# Designing a minibinder against a bacterial flavin reductase like domain-containing protein

Target, a bacterial flavin reductase like domain-containing protein: MIATILPRPIAWVATVSPEGTTNLAPFSFFTGICANPMAICFAPVNDRNGKKKDTLVNIELTKQFTVNIVNEKSVEKMNLTSAPYPYGVSEFEKTGVTALPSIKVKPPRVKESPVSYECELQQIVRIGEGALAGNLVIGRVVMFHCEDSLYNNGKIRHQDVHAVGRMEGAWYSRTNDAFELPRPEA

Starting binder: SGDEILEEYEEKRERAADYVKRFREAADAGDSEKMAEVAAQLRRSGVLSLGWDIDFEDLSDEQYEKLKEIMLEKAALLAEFLEIEEAN

Structure prediction before any mutation:
Amino acid sequence: MIATILPRPIAWVATVSPEGTTNLAPFSFFTGICANPMAICFAPVNDRNGKKKDTLVNIELTKQFTVNIVNEKSVEKMNLTSAPYPYGVSEFEKTGVTALPSIKVKPPRVKESPVSYECELQQIVRIGEGALAGNLVIGRVVMFHCEDSLYNNGKIRHQDVHAVGRMEGAWYSRTNDAFELPRPEA
Amino acid sequence: SGDEILEEYEEKRERAADYVKRFREAADAGDSEKMAEVAAQLRRSGVLSLGWDIDFEDLSDEQYEKLKEIMLEKAALLAEFLEIEEAN
């Protein structure tokens, strides 16, 4: 599955614990869902011992998170946040990634990211139990942030985002080799 | 085997530490050309990969905890490398 569902978009997810400790981790089971309301989902899978990811724990407790897009400039810092830090240790502090305040939610957004979504939890759908079981987190987007430099005549051009996709293993893809294929007219 | 996986990752960590040491030494000497050379070698080597896609089935709980320690040490090395690079 992870070698054939490719390229995968990356959700760089920030949360905060009820005690105020921030958390930041990447997840590649991520996609947009719909536009009315604007909604996204990602799936933090349980670890080999059946333990929930710190991200999921914080979302269950606080019902809020941010999703930050990973670009070529931030991919190495994103990689640092994937290390197995213990609960209660902020990845922002360990990796030097810069937290910025959110407007609608408590978790911070990531300064190094070109695009951020502030989300409120809609639903969690569980698939399986124990080790490697799935937790599909469905969020409603309540605020959108985008670097001013990405706008061109009121529009965002995908080639200026320089998004990075997850491949198999430790491989990633750039998105600089896109092509246009117009949709046929009805 | 689990022991073979740990030995492989210990070797990668040791190689990563050597690259970061050489990078630090180049930075201390103000040798920007050597810094660029070592940084390129480090990035091409893949030794600082923090990817999690290994077969955890071959690891005991004790071996898994040791692997996490190795990965935290590699993360600290990569963080040091990026901090030095940003400062120069």
């Amino acid at each position: 599955m992870i070698a054939t569902i490719l390229p995968r978009p990356i959700a760089w997810v920030a949360t905060v614990s009820p005690e105020g400790t921030t958390n930041l981790a990447p997840f590649s089971f991520f996609t947009g869902i719909c536009a009315n309301p604007m909604a996204i989902c990602f799936a933090p899978v349980n670890d080999r011992n059946g333990k929930k990811k710190d991200t999921l724990v914080n979302i269950e407790l606080t019902k809020q998170f941010t999703v930050n897009i990973v670009n070529e400039k931030s991919v190495e810092k994103m990689n640092l946040t994937s290390a197995p830090y213990p609960y209660g240790v902020s990845e922002f502090e360990k990796t030097g990634v810069t937290a910025l305040p959110s407007i609608k939610v408590k978790p911070p957004r990531v300064k190094e990211s070109p695009v951020s979504y502030e989300c409120e939890l809609q639903q969690i759908v569980r698939i399986g139990e124990g080790a490697l079981a799935g937790n599909l987190v469905i969020g409603r987007v309540v605020m959108f942030h985008c670097e001013d430099s990405l706008y061109n005549n009121g529009k965002i051009r995908h080639q200026d985002v320089h998004a990075v996709g997850r491949m198999e293993g430790a491989w990633y893809s750039r998105t600089n080799d896109a092509f246009e294929l117009p949709r046929p007219e009805a | 085997s689990g022991d073979e996986i740990l030995e492989e990752y210990e070797e990668k960590r040791e190689r990563a530490a050597d690259y970061v040491k050489r990078f630090r030494e180049a930075a201390d000497a103000g040798d920007s050309e050597k810094m660029a050379e070592v940084a390129a070698q480090l990035r091409r080597s893949g030794v600082l990969s923090l990817g999690w896609d290994i077969d955890f089935e071959d690891l005991s709980d004790e071996q898994y905890e040791k692997l996490k320690e190795i990965m935290l040490e590699k993360a600290a090395l990569l963080a040091e490398f990026l901090e030095i690079e940003e400062a120069n």

All structures and binding effects described here were computed, not measured.

## The binder's loop and flanking helices

The first mutant changed L to F at binder position 50, and predicted binding was essentially unchanged. In the binder's loop, leucine had rested against target N79 and L80. Phenylalanine kept N79 but traded L80 for S82 and A83, while binder W52 shifted from target P84 to P26, F27 and S28. Gains and losses may have balanced, and the parent sequence was retained.

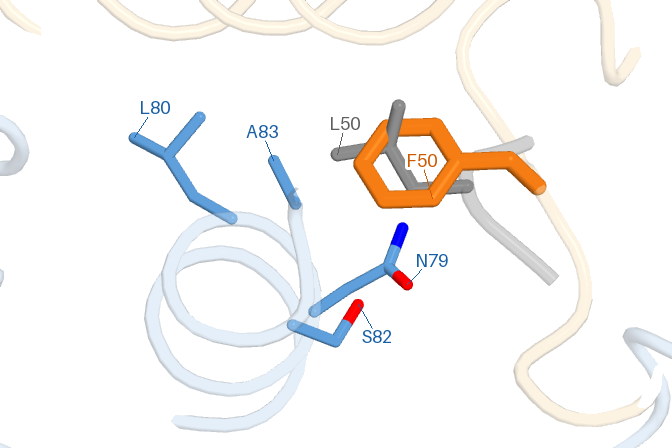
L to F at position 50, with the old side chain gray, the new one orange, and target N79, L80, S82 and A83 blue. Throughout, dashed lines are the polar contacts of just the one model drawn; a bond that most other predictions lack is treated as absent in the text.

Substituting R to K at position 43 was predicted to weaken binding. This helix 2 arginine had formed a salt bridge with target E76, whereas the mutant could not be placed reliably on the target. Since lysine preserved the charge, arginine's longer reach or broader hydrogen-bonding group may have mattered. The binder kept R43.

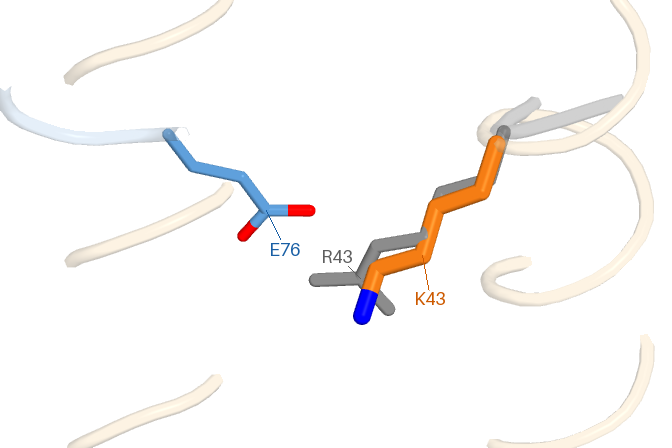
R to K at position 43, beside target E76.

The next mutant combined W to L at position 52, K to Y at position 68 and A to F at position 75, and predicted binding fell sharply. Binder W52 in the loop and K68 in helix 3 had both touched target P84, while binder A75 had grazed target L80, A83 and Y85. Larger rings on helix 3 might have crowded this surface, but no dependable complex emerged, and no single substitution could be blamed. All were discarded.

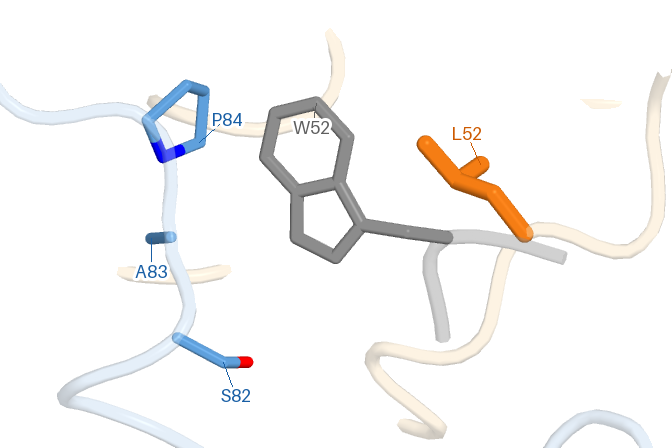
W to L at position 52, overlaid on the parent's pose near target S82, A83 and P84.

Together, A to R at position 36, L to F at position 48 and D to E at position 53 were predicted to strengthen binding. Binder position 36, in helix 2, made no lasting target contact in either form. In the loop, L48 had only brushed target N79, but phenylalanine packed against target E76 and L80 and made a backbone hydrogen bond to N79. Binder E53 kept the contact with target G169 and added a salt bridge to R166, plausibly through its extra methylene group. Either loop substitution could have contributed, and all three entered the parent sequence.

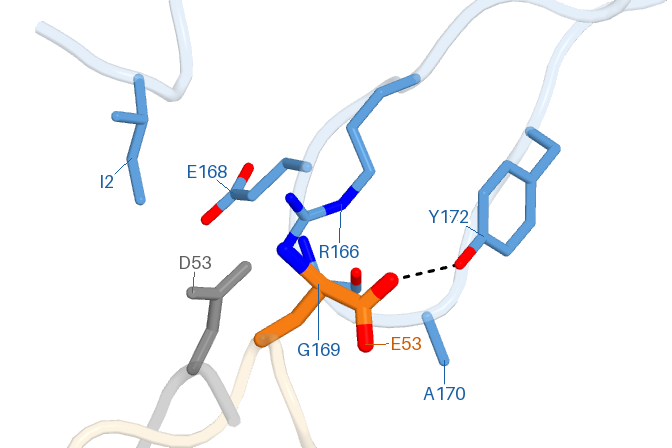
D to E at position 53, with target R166, G169 and their neighbors.

A mutant carrying K to E at position 21, E to D at position 53 and A to V at position 75 was predicted to bind more weakly. Binder position 21, in helix 1, had no steady target contact before or after, and V75 gained packing against target L80. The shorter D53, however, lost the bridge to target R166, and binder L59 lost its backbone hydrogen bond to target R48. These losses offered a possible explanation without isolating a cause. The parent sequence stood.

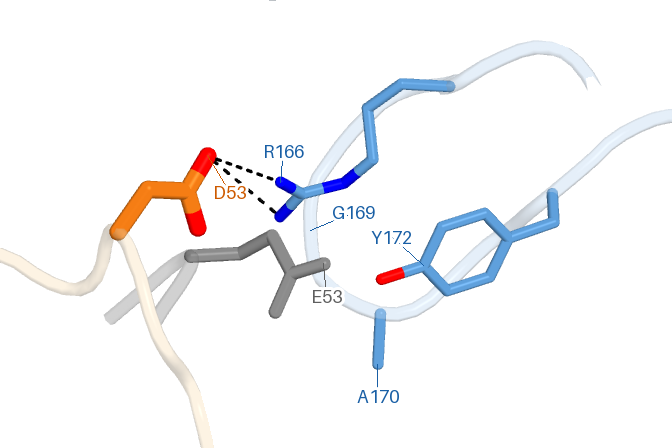
E to D at position 53, near target R166, G169, A170 and Y172.

On its own, S to D at position 49 was predicted to weaken binding greatly. The loop serine had lain in light contact with target A170, and the mutant had no well-defined placement. A larger, charged group may have been difficult to accommodate so close to the target, because a carboxylate is costly to strip of water. Serine stayed.

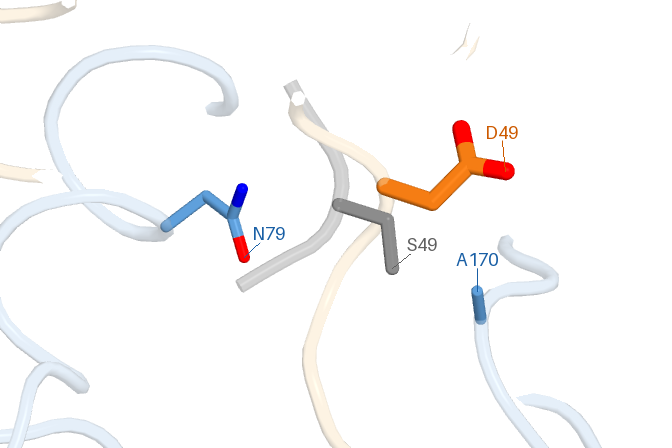
S to D at position 49, overlaid on the parent's pose beside target N79 and A170.

Changing E to L at position 57 strengthened predicted binding. This loop residue made only glancing contact, with target L132 before and target R48 afterward. Nearby, binder D55 gained a hydrogen bond to the backbone of target R48 and packed against target D47, despite their like charges. The benefit may therefore have been indirect, through a resettled loop or its reduced negative charge. L57 was carried forward.

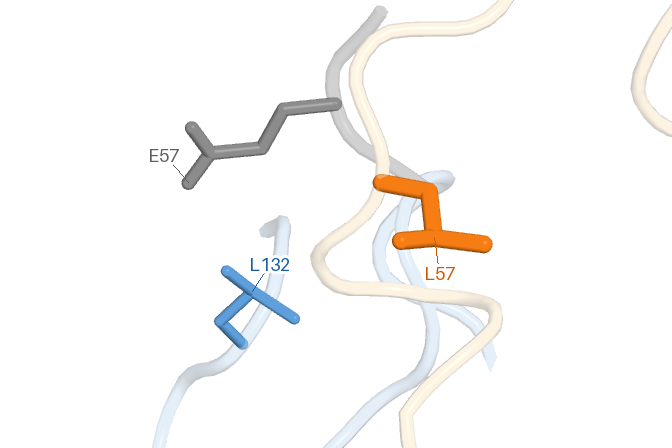
E to L at position 57, near target L132.

## Aromatic side chains and the face of helix 3

Three substitutions, W to S at position 52, Y to E at position 64 and L to D at position 82, were predicted to weaken binding severely. In the parent sequence, binder W52 now nestled among target I10, P26, F27, S28, M78, S82 and R166 and hydrogen-bonded to Y172. On helix 3, Y64 lay against target R48, and L82 against target E76 and K77. Removing so much nonpolar surface at once may explain why the mutant found no convincing position. It was set aside.

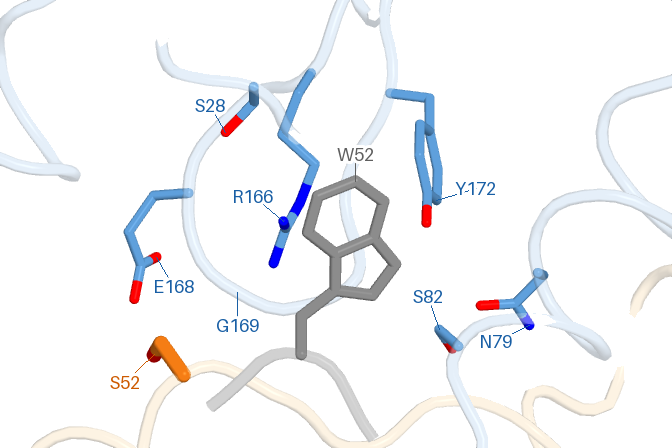
W to S at position 52, overlaid on the parent's pose among target residues including S28, S82, R166 and Y172.

Predicted binding dropped steeply with R to H at position 43, W to H at position 52 and E to G at position 53. Binder H43 offered target E76 a hydrogen bond in place of a salt bridge. H52 engaged only target R166, and G53 gave up what had become a faint contact with that arginine. Binder F48 also lost its packing on target E76 and L80. Glycine may have loosened the loop, but the individual effects could not be separated, and none of the substitutions was kept.

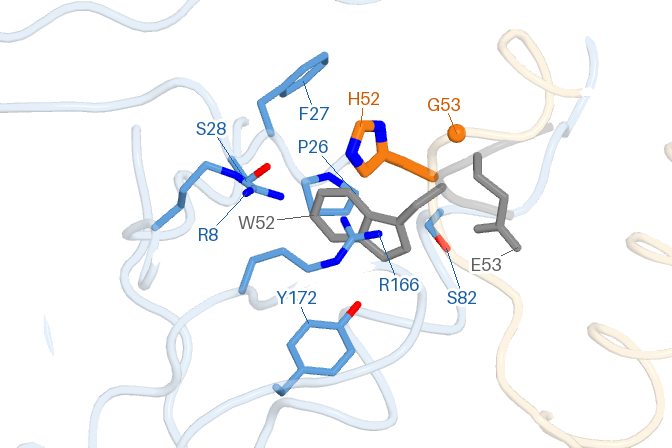
W to H at position 52 and E to G at position 53, with target residues including P26, F27, S28 and R166.

The single substitution L to D at position 78 caused a large loss of predicted binding. This helix 3 leucine had packed against target L80, as binder F48 did, and with aspartate no reliable complex was obtained. A charge was probably ill suited to that hydrophobic cluster, so leucine remained.

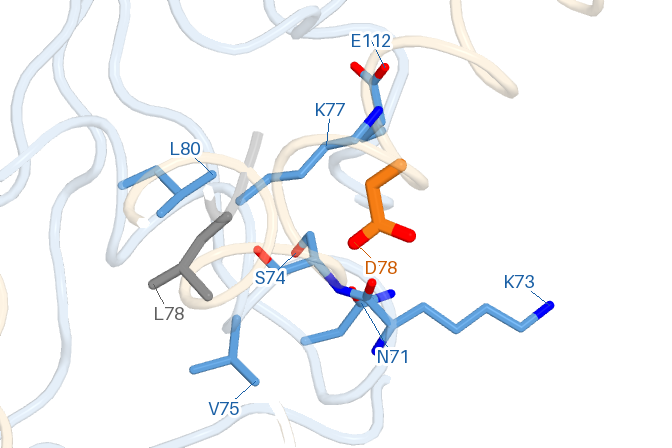
L to D at position 78, overlaid on the parent's pose near target V75, K77 and L80.

Combining R to F at position 43, W to F at position 52 and L to R at position 82 was predicted to weaken binding markedly. The mutant's placement was uncertain, leaving only the old contacts as a guide. Binder F43 could not form a salt bridge to target E76, F52 lacked the ring nitrogen for bonding to target Y172, and R82 put a positive charge where leucine had touched target K77. Any of these might have contributed, and the parent sequence was unchanged.

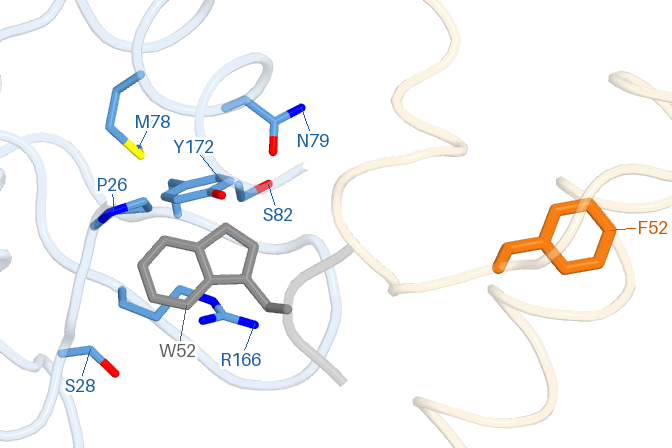
W to F at position 52, overlaid on the parent's pose near target P26, M78, R166 and Y172.

With F to Y at position 56, Y to F at position 64 and M to R at position 71, the design was expected to bind far more weakly. The swapped rings still touched target L132 and R48, respectively. Binder R71, in helix 3, kept the contact with target P84 and added a hydrogen bond to the backbone of target S82. These local contacts did not explain the result, although elsewhere binder F48 lost target L80 and binder L72 lost target A83. The mutant was dropped.

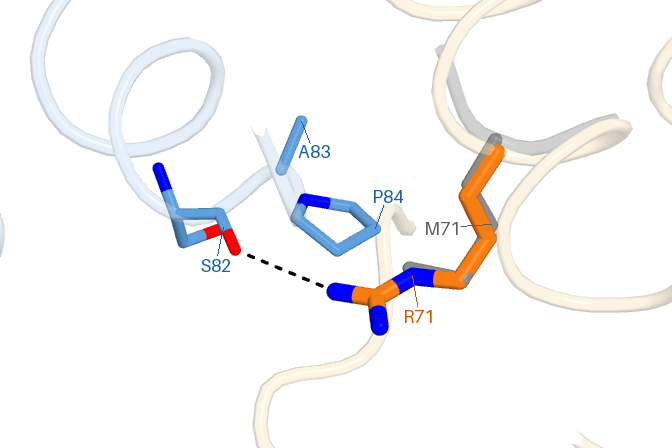
M to R at position 71, beside target S82, A83 and P84.

Another mutant joined F to L at position 56, Y to F at position 64 and A to V at position 79, greatly weakening predicted binding. Binder F56 had packed against target L132 and Y64 against target R48, while A79 in helix 3 had skimmed target L80, K94 and T95. No trustworthy arrangement was found, and the mutant was not kept. Like the preceding one, it lacked the hydroxyl of binder Y64, which suggested a role for that group without establishing one.

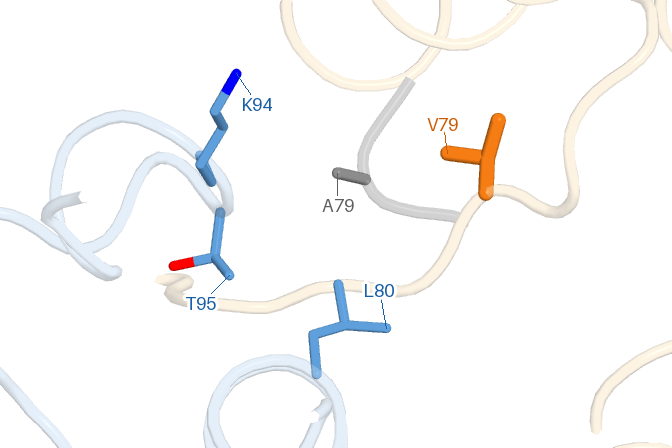
A to V at position 79, overlaid on the parent's pose near target L80, K94 and T95.

## Contacts around target G169, R48 and L80

Made alone, W to L at position 52 was predicted to strengthen binding. Leucine gave up tryptophan's extensive packing and its hydrogen bond to target Y172, resting instead against target G169, while binder L50 gained contact with target A83. The contacts did not readily explain the improvement, though the smaller hydrophobic residue may have let the loop sit with less strain. L52 joined the parent sequence. Its earlier appearance, in a different parent and alongside substitutions at positions 68 and 75, had been a poor guide to its effect here.

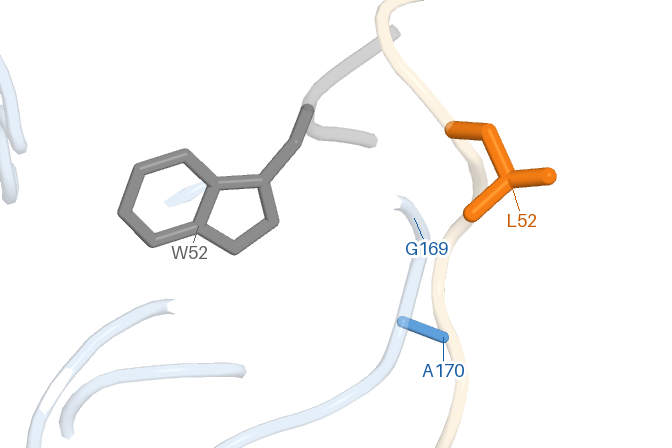
W to L at position 52, with the old binder overlaid on the new pose near target G169 and A170.

In this new parent sequence, S to D at position 49 again weakened predicted binding sharply. Serine had lightly touched target N79 and A170. Aspartate packed against A170, but binder F48 lost target L80 and binder L50 lost target A83. The substitution apparently disturbed its hydrophobic neighbors in the loop, and it was rejected.

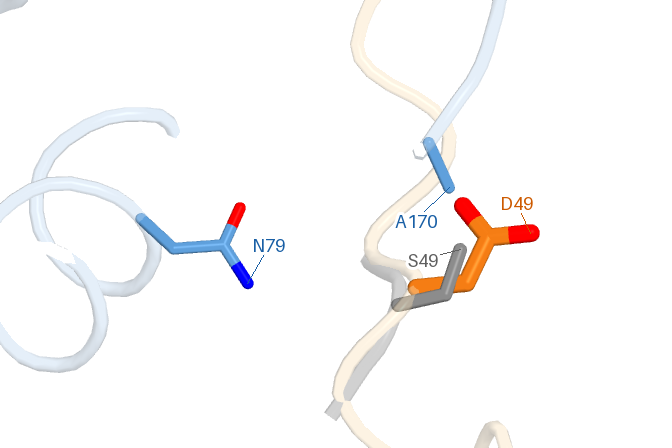
S to D at position 49, beside target N79 and A170.

Much weaker binding was predicted for L to D at position 59. This loop leucine had made a backbone hydrogen bond to target R48. Although aspartate might have been expected to attract arginine, the mutant could not be positioned with confidence. A backbone contact alone did not explain this, but the leucine side chain may have helped shape the loop. It was retained.

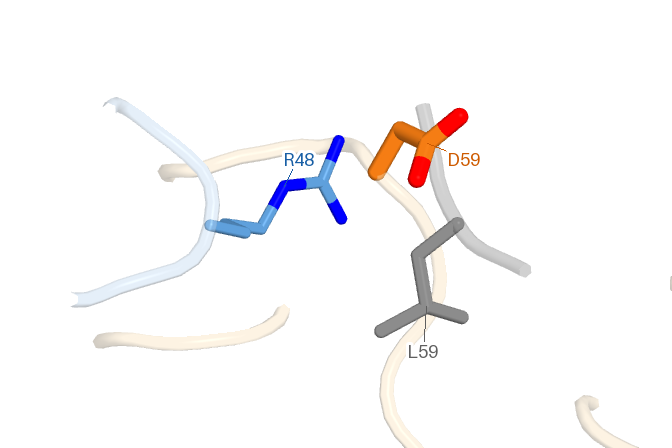
L to D at position 59, overlaid on the parent's pose beside target R48.

The combination of L to N at position 52, L to F at position 78 and E to L at position 86 was predicted to weaken binding greatly. Binder N52 left target G169 and only grazed target I2, and L86 forfeited helix 3's salt bridge to target K77. Binder F78 reached target E76 as well as L80, but binder F48 lost both and L50 lost target L80. The new ring may have competed with the loop for this surface, though its effect was not isolated. None of these substitutions was adopted.

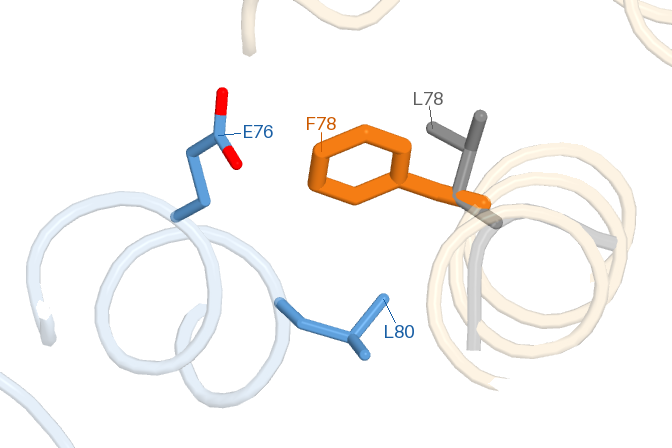
L to F at position 78, with target E76 and L80.

## The interface as a whole

The best design was predicted to bind far more strongly than the starting binder. It carried A to R at position 36, L to F at position 48, W to L at position 52, D to E at position 53 and E to L at position 57.

Its sequence: SGDEILEEYEEKRERAADYVKRFREAADAGDSEKMREVAAQLRRSGVFSLGLEIDFLDLSDEQYEKLKEIMLEKAALLAEFLEIEEAN

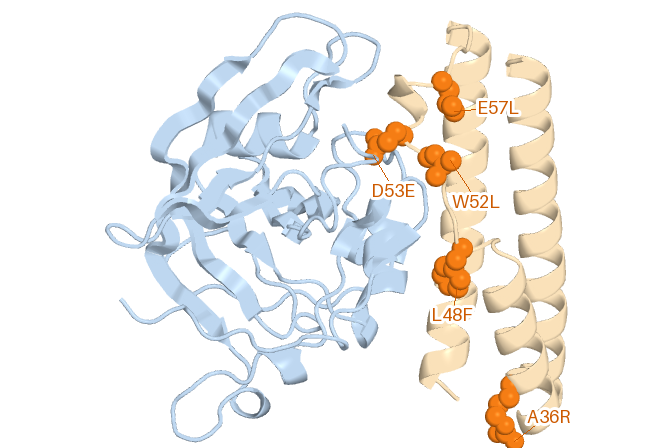
The final complex, with the target pale blue, the binder pale orange and side chains that differ from the start as orange spheres.

The predictions favored hydrophobic cover for target L80, supplied by binder F48, L50 and L78, with binder K68, M71 and L72 continuing the packing over target P84. Complementary charges surrounded this surface: binder R43, E53, D61 and E86 paired with target E76, R166, R48 and K77, respectively. Binder D55, L59 and Y64 also engaged target R48, while binder F56 lay against target L132 and binder L82 against target E76 and K77.

Single substitutions gave the clearest guidance, favoring arginine over lysine at binder position 43, leucine over tryptophan at 52 and leucine over glutamate at 57, with leucine and phenylalanine about equal at 50. Support for binder F48 and E53 came only from combined mutants. The predictions argued strongly against aspartate at binder positions 49, 59 and 78, and they disfavored mutants that drew binder F48 away from target L80, even when new contacts formed elsewhere.